# Substitutions in a nanobody against a Paenibacillus DUF1266 domain-containing protein

Target sequence: MNNLLSSSQLWALAAGDILLHANGFTYANEYAPDEGSCSIDDLKDVLLREWWSIVDEESAYSTLNWLTEEGHRIDFNQLRGILRVMTTKQQDLYIASLQDEYKAINARIVQRYDKLLPESGILAWDLGRAATICYFCAEVGYIPREYAWSYLLNNANQIQQSYRSWTEYGLAYIIGRQFWQKELDDSSTSIHLELIQRQLTDTNCPWSFLPWNSKLKN

Starting nanobody: AVQLQASGGGFVQPGGSLRLSCAASGFAVTSSLMGWFRQAPGKEREFVSSIGPNIDRNNYADSVKGRFTISRDNSKNTVYLQMNSLRAEDTATYYCAKGPSAVNFRGWKYWGQGTQVTVSS

This is the structural model for those sequences.
Amino acid sequence: MNNLLSSSQLWALAAGDILLHANGFTYANEYAPDEGSCSIDDLKDVLLREWWSIVDEESAYSTLNWLTEEGHRIDFNQLRGILRVMTTKQQDLYIASLQDEYKAINARIVQRYDKLLPESGILAWDLGRAATICYFCAEVGYIPREYAWSYLLNNANQIQQSYRSWTEYGLAYIIGRQFWQKELDDSSTSIHLELIQRQLTDTNCPWSFLPWNSKLKN
Amino acid sequence: AVQLQASGGGFVQPGGSLRLSCAASGFAVTSSLMGWFRQAPGKEREFVSSIGPNIDRNNYADSVKGRFTISRDNSKNTVYLQMNSLRAEDTATYYCAKGPSAVNFRGWKYWGQGTQVTVSS
Repeated sequence: MNNLLSSSQLWALAAGDILLHANGFTYANEYAPDEGSCSIDDLKDVLLREWWSIVDEESAYSTLNWLTEEGHRIDFNQLRGILRVMTTKQQDLYIASLQDEYKAINARIVQRYDKLLPESGILAWDLGRAATICYFCAEVGYIPREYAWSYLLNNANQIQQSYRSWTEYGLAYIIGRQFWQKELDDSSTSIHLELIQRQLTDTNCPWSFLPWNSKLKN
Repeated sequence: AVQLQASGGGFVQPGGSLRLSCAASGFAVTSSLMGWFRQAPGKEREFVSSIGPNIDRNNYADSVKGRFTISRDNSKNTVYLQMNSLRAEDTATYYCAKGPSAVNFRGWKYWGQGTQVTVSS
């Protein structure tokens, strides 16, 4: 554990731990010897450029703003609103009428999970990824570290106000991932559930020792 | 099963245009890292363009930037490569590819059959 981070900073980074660990990254970019090492160049050229199209300061800011203001949750929330004014029978008829196969799958995901999610829905998916992407953008020098910490703390405050526990947050992240993947209960869902279980129980993982209600200060 | 079908190649004169298509099945293109690669005879396969699943913003090799445009149509589950201002050097077999969907972000795991593009006067 890095003694130089405040508990607020550690909490803000821990919000991104699902994405970080699911993709074999470590906090210090030293992970995955059996998958190969992850260098600054790999972070720039593969993760940021190929997966996120982040190549400079402008694209980094644009992506971080999109995650904060819009994300994938916009479509989830729209479907949630549509389904909530229907009975279960009306929902089934609506979904059956959709010609777009993947929109129909996403509507089924919303139908299954609406009553199990808080009003924040799948915000965890967007803001959890924002934490990791923001940190990596700072690590490669696309954004200043001062900006990154301000963004991370604001992101952490929004997450903390939106959920009640690490467990609720983690489950919402997984549901958001299914929505993004357009696949109900896809093959990686069990992997992510096991990851969350380890993050909650391993004494070295911040989810196990940072209270959800920790005071988050600048 | 993941399947990719590339099409739209052909003969074209220098300065001409072609549009390649990559029809996908077994997964959603909008949630996948998708890319185009090409291979000329006797040369290594090289990156041309990619479109990522997280934000609708694209990457291009320097040799094609400004001339080629990658796009996707979610309703058809299809990725396109619009190739303009074609040059003899663009002659190659073009392949579409899908990145991994699992916990590892590395590598281009699934490949379509190629489609031939020939630029000649």

The site is mostly helical and centres on target Trp51, Trp52 and Trp180, with charged residues including Glu50 and Arg129 nearby. All three nanobody binding loops (CDR1, CDR2 and CDR3) reach it. Numbering is sequential along each chain and follows no antibody scheme. All structures and binding effects are computed, with no experimental measurement.

## S50R

S50R ranks worse than the starting design. Binder Ser50 in CDR2 only grazes target Glu50. Arginine could in principle pair with that acid, but the variant cannot be placed reliably, perhaps because the long side chain lacks room.

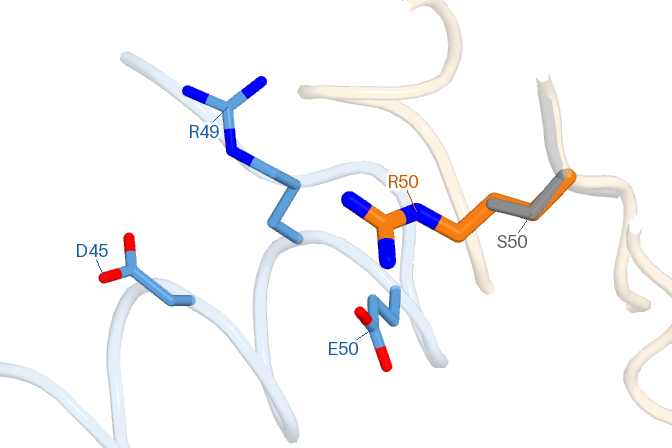
S50R laid onto the earlier pose, with the old side chain gray, the new one orange, and target Asp45, Arg49 and Glu50 blue. Dashes in these pictures mark polar contacts in a single prediction; the text counts only contacts that most of the models share.

## L33D

L33D is predicted to bind worse than the starting design. Binder Leu33 in CDR1 rests against target Glu50 and Trp51, whereas the variant's pose is uncertain. Aspartate probably sacrifices nonpolar contact while bringing like charges together.

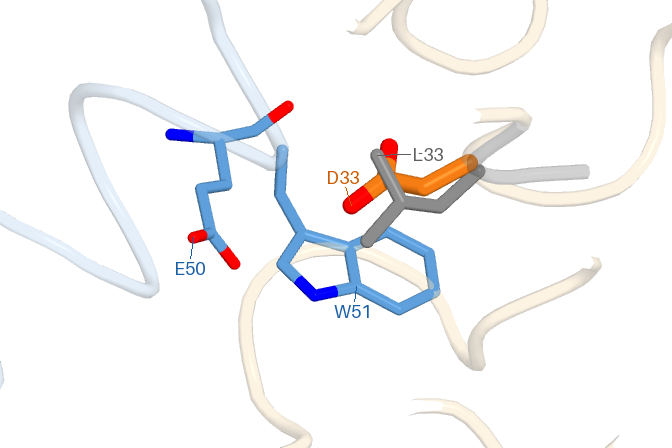
L33D overlaid on the earlier pose, beside target Glu50 and Trp51.

## S31R

With S31R, predicted binding is weaker, and the starting design stays. Binder Ser31 in CDR1 fits against target Trp180 and Gln181, hydrogen-bonding to the latter's backbone. No dependable pose emerges with arginine, which may be too long for this close approach.

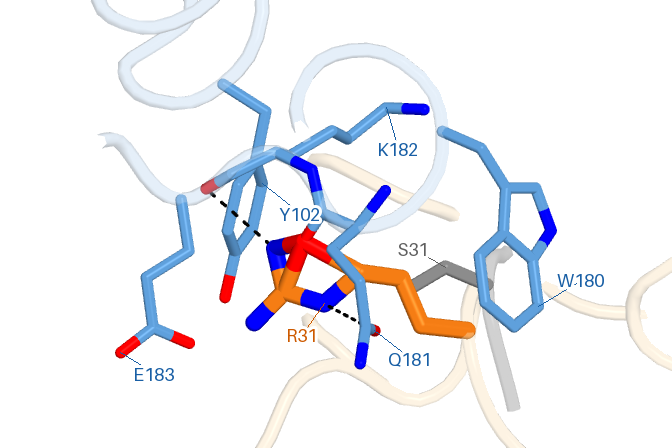
S31R near target Trp180, Gln181 and Lys182.

## A102D

A102D comes out ahead in the prediction and becomes the running best. Binder Ala102 in CDR3 hardly reaches target Arg177, while aspartate forms a salt bridge with it. Elsewhere, binder Phe47 gains contact with target Glu50, and binder Arg106 loses its salt bridge to target Asp42. The new charge pair is the likeliest source of the gain.

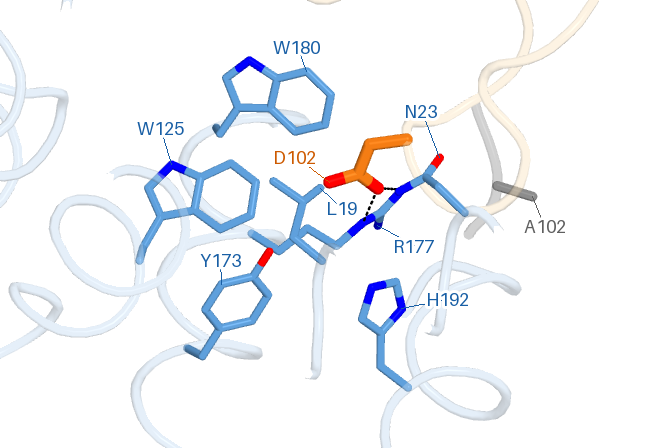
A102D, with the old binder laid onto the new pose, near target Asn23, Arg177 and Trp180.

## L33F

L33F ranks far worse than the running best. Binder Leu33 lies against target Trp51, and the phenylalanine variant has no reliable placement. Since both an acid and an aromatic ring fall behind, this position seems to need leucine's shape as well as its nonpolar character.

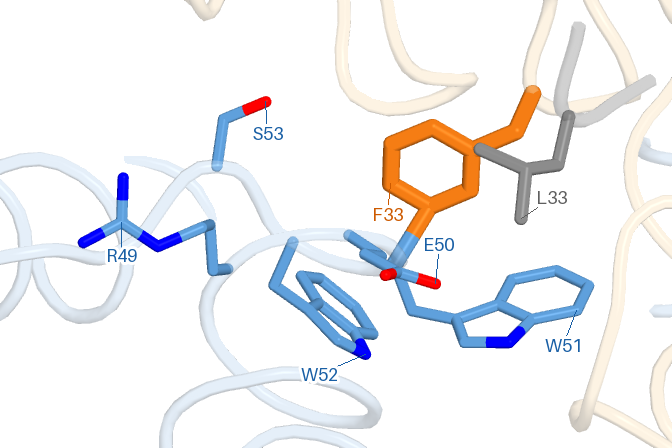
L33F beside target Glu50, Trp51 and Trp52.

## N58S+V103Y

N58S+V103Y is predicted to bind better, and both substitutions are carried forward. Binder position 58 in CDR2 only brushes target Ser53 with either side chain. In CDR3, Val103 contacts target His192, whereas tyrosine meets target Ala22 and Ile191. Among other shifts, binder Thr30 and Asn54 gain hydrogen bonds to target Lys182 and His72, while binder Phe105 and Trp108 lose theirs to target Asn23 and Glu50. This trial alone cannot assign credit to either substitution.

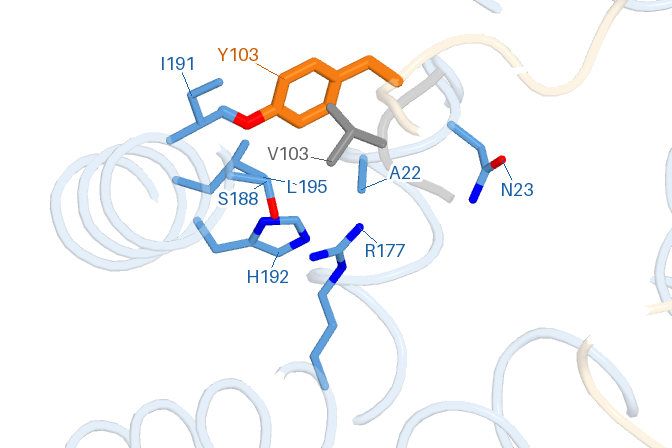
V103Y near target Ala22, Ile191 and His192.

## Y103V

Y103V ranks better and becomes the running best. The restored valine keeps contact with target Ile191 but not Ala22, and the backbone of binder Asp102 gains a hydrogen bond to target Asn23. Only N58S now separates this design from the A102D variant, so the preceding gain appears to belong to Ser58, although its marginal contact does not explain why.

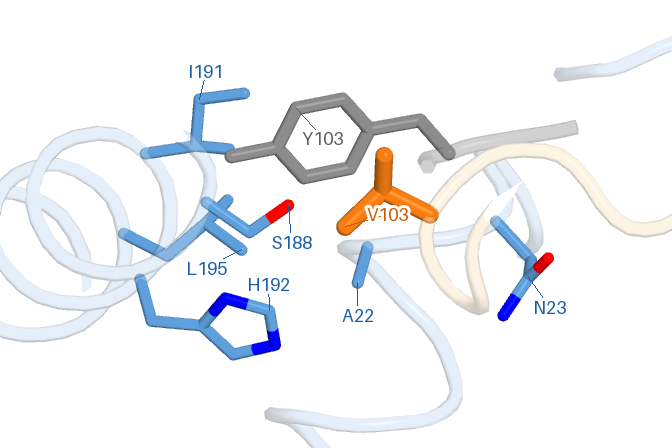
Y103V near target Ala22, Asn23 and Ile191.

## P53A+N54G

P53A+N54G comes out far behind in the prediction. In CDR2 of the running best, Pro53 sits against target Trp51 and Trp180. Binder Asn54 touches target Trp52 and hydrogen-bonds to target Arg129, His72 and the Trp51 backbone. The variant's pose is unresolved. Lost contacts and a looser loop could both contribute.

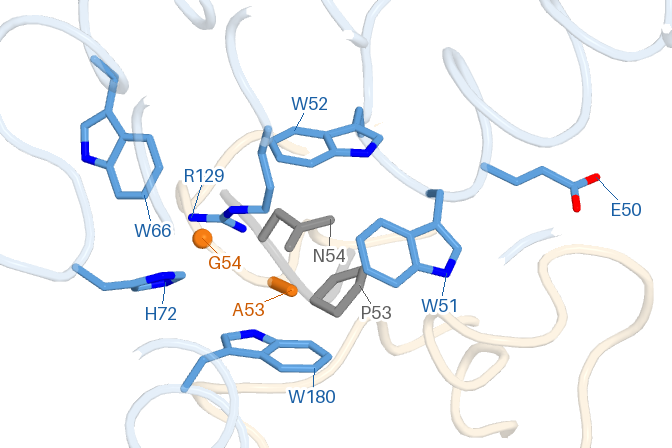
P53A+N54G among target Trp51, Trp52, Arg129 and Trp180.

## N54A

For N54A alone, predicted binding is far weaker. Alanine still touches target Trp52 but loses asparagine's hydrogen bonds to target Trp51, His72 and Arg129. Binder Asp102 also loses contact with target Trp180. Nonpolar contact at position 54 apparently cannot replace the polar network.

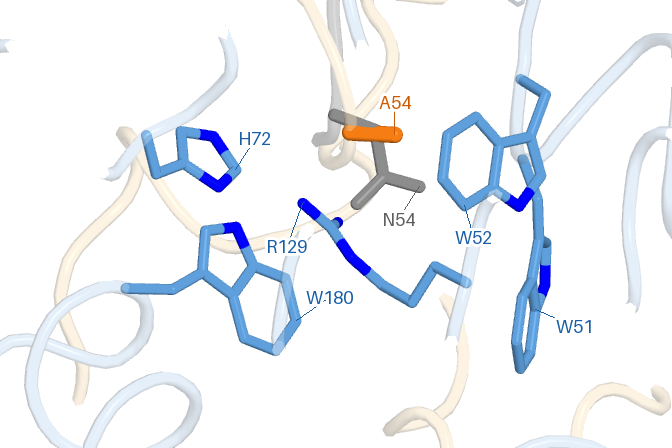
N54A beside target Trp51, Trp52, His72 and Arg129.

## G52A

G52A gives stronger predicted binding and joins the running best. Binder Gly52 in CDR2 merely skims target Glu50, whereas alanine settles against target Trp52. Binder Asn54 adds a backbone-to-backbone hydrogen bond with target Trp51, and binder Ile55 reaches target Trp52. Target Ser53 gains a hydrogen bond to binder Asn59 and loses one to the binder Arg57 backbone. The added methyl group plausibly fills a small gap and steadies the loop.

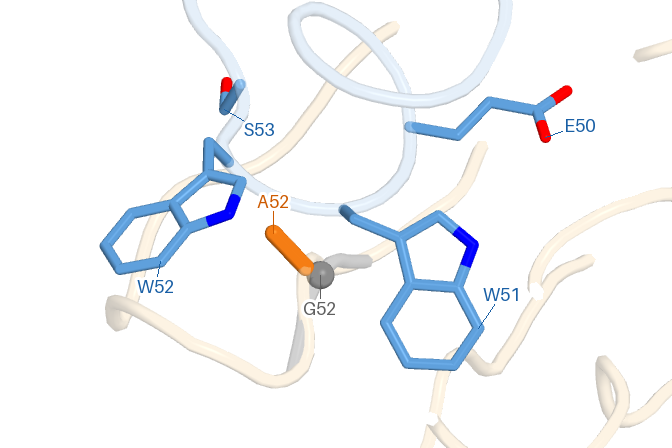
G52A beside target Glu50, Trp51, Trp52 and Ser53.

## P53A+N54P

P53A+N54P ranks far worse than the running best. Binder Ala53 contacts target Trp51 and bonds to its backbone, but lacks Pro53's backbone hydrogen bond to target Trp180. Binder Pro54 touches target Trp51 and Trp52 without asparagine's bonds to Trp51 and Arg129. Proline has neither a backbone NH nor a polar side chain, which may explain part of the loss, though the two substitutions are not separated here.

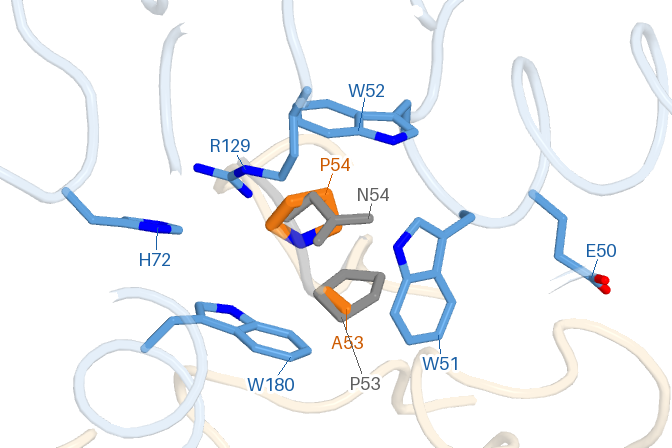
P53A+N54P among target Trp51, Trp52, Arg129 and Trp180.

## T30S+N54G

T30S+N54G is predicted to bind far worse. Binder Thr30 in CDR1 leans on target Lys182, and binder Asn54 links target Trp51, His72 and Arg129. The variant yields no trustworthy pose. Removing asparagine is a likely cause, given N54A, but a contribution from T30S cannot be excluded.

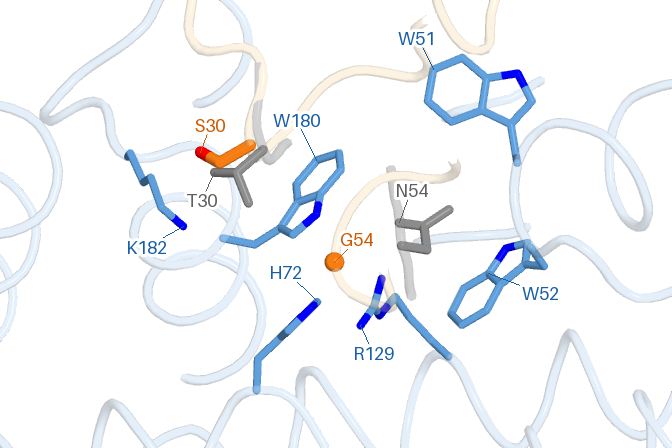
T30S+N54G laid onto the earlier pose, near target Trp51, Arg129 and Lys182.

## P53G

P53G falls far behind the running best in the prediction. Glycine keeps the backbone hydrogen bond to target Trp180 but loses proline's contact with target Trp51. Binder Ser31 and Phe105 also lose hydrogen bonds to target Gln181 and Trp51, respectively. The proline ring probably both covers the tryptophan and holds CDR2 in shape.

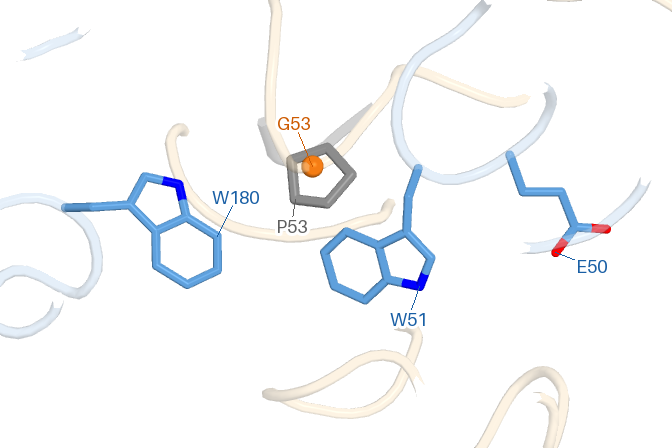
P53G beside target Glu50, Trp51 and Trp180.

## A52Y

With A52Y, predicted binding is far weaker. Binder Ala52 nestles against target Trp52, while the tyrosine variant cannot be positioned with confidence. Alanine outranks both glycine and tyrosine, suggesting room for a methyl group but not a ring.

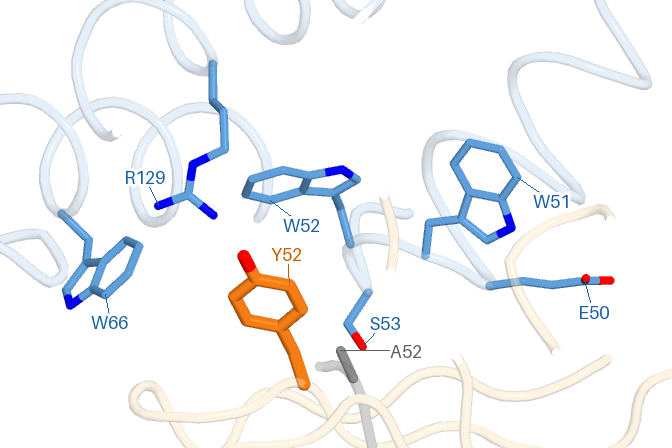
A52Y near target Trp51, Trp52 and Ser53.

## N54D

N54D ranks far worse than the running best. Aspartate forms a salt bridge with target Arg129 and hydrogen-bonds to target His72 and Trp180, but asparagine's bonds to the target Trp51 backbone disappear. Binder Pro53 also loses its bond to target Trp180. The new charge pair apparently cannot make up for losing the amide's hydrogen-bond donor, and placing a charge among aromatic rings may add a cost.

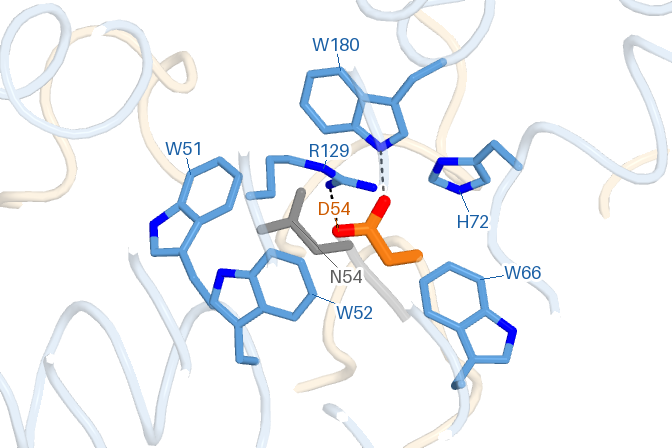
N54D among target Trp51, Trp52, His72, Arg129 and Trp180.

## F105W+W108R

F105W+W108R is predicted to bind worse and is not kept. In CDR3, Phe105 contacts target Asn23, Phe25, Val46, Leu47 and Trp51. Tryptophan extends to target Cys38 and Asp42 and hydrogen-bonds to Asn23, but loses the backbone bond to Trp51. Binder Trp108 grazes target Glu50, whereas arginine finds no lasting partner. Binder Phe27 also loses its hydrogen bond to target Tyr102. The larger ring may shift the binder, but either substitution could be responsible.

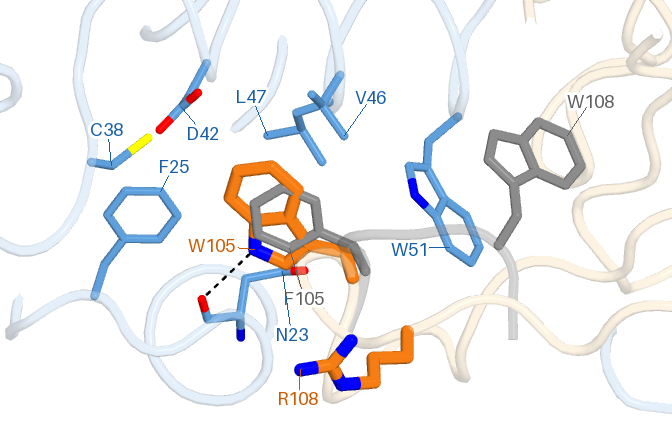
F105W+W108R with target Asn23, Phe25, Val46 and Trp51.

## G52A+N58S+A102D

The best design overall carries G52A+N58S+A102D. It ranks far better than the start, and its interface is predicted with confidence.

Final nanobody: AVQLQASGGGFVQPGGSLRLSCAASGFAVTSSLMGWFRQAPGKEREFVSSIAPNIDRSNYADSVKGRFTISRDNSKNTVYLQMNSLRAEDTATYYCAKGPSDVNFRGWKYWGQGTQVTVSS

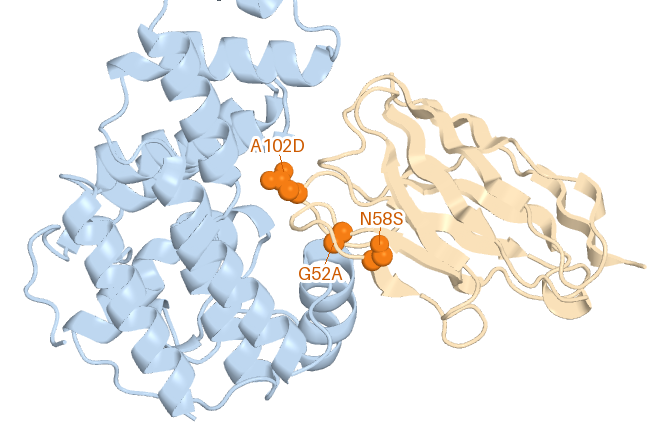
The whole final complex, with the target pale blue, the binder pale orange and the side chains changed by G52A+N58S+A102D as orange spheres.

## What this target wants from a binder

The predictions favor a closely fitted CDR2 against target Trp51 and Trp52: a small alanine at binder position 52, a rigid proline at 53, and a neutral asparagine at 54 that both donates and accepts hydrogen bonds. They also favor aspartate at binder position 102, opposite target Arg177, and serine at 58, for reasons that remain unclear.

Around this core, the preferred binder keeps a small polar Ser31, an aliphatic Leu33, and valine rather than tyrosine at 103. Its Phe105 covers the nonpolar patch around target Phe25 and Val46, although that position is never varied alone.

The predictions disfavor arginine at binder positions 31 and 50, aspartate or phenylalanine at 33, a bulky ring at 52, glycine at 53, and every tested replacement of Asn54, even one that adds a salt bridge.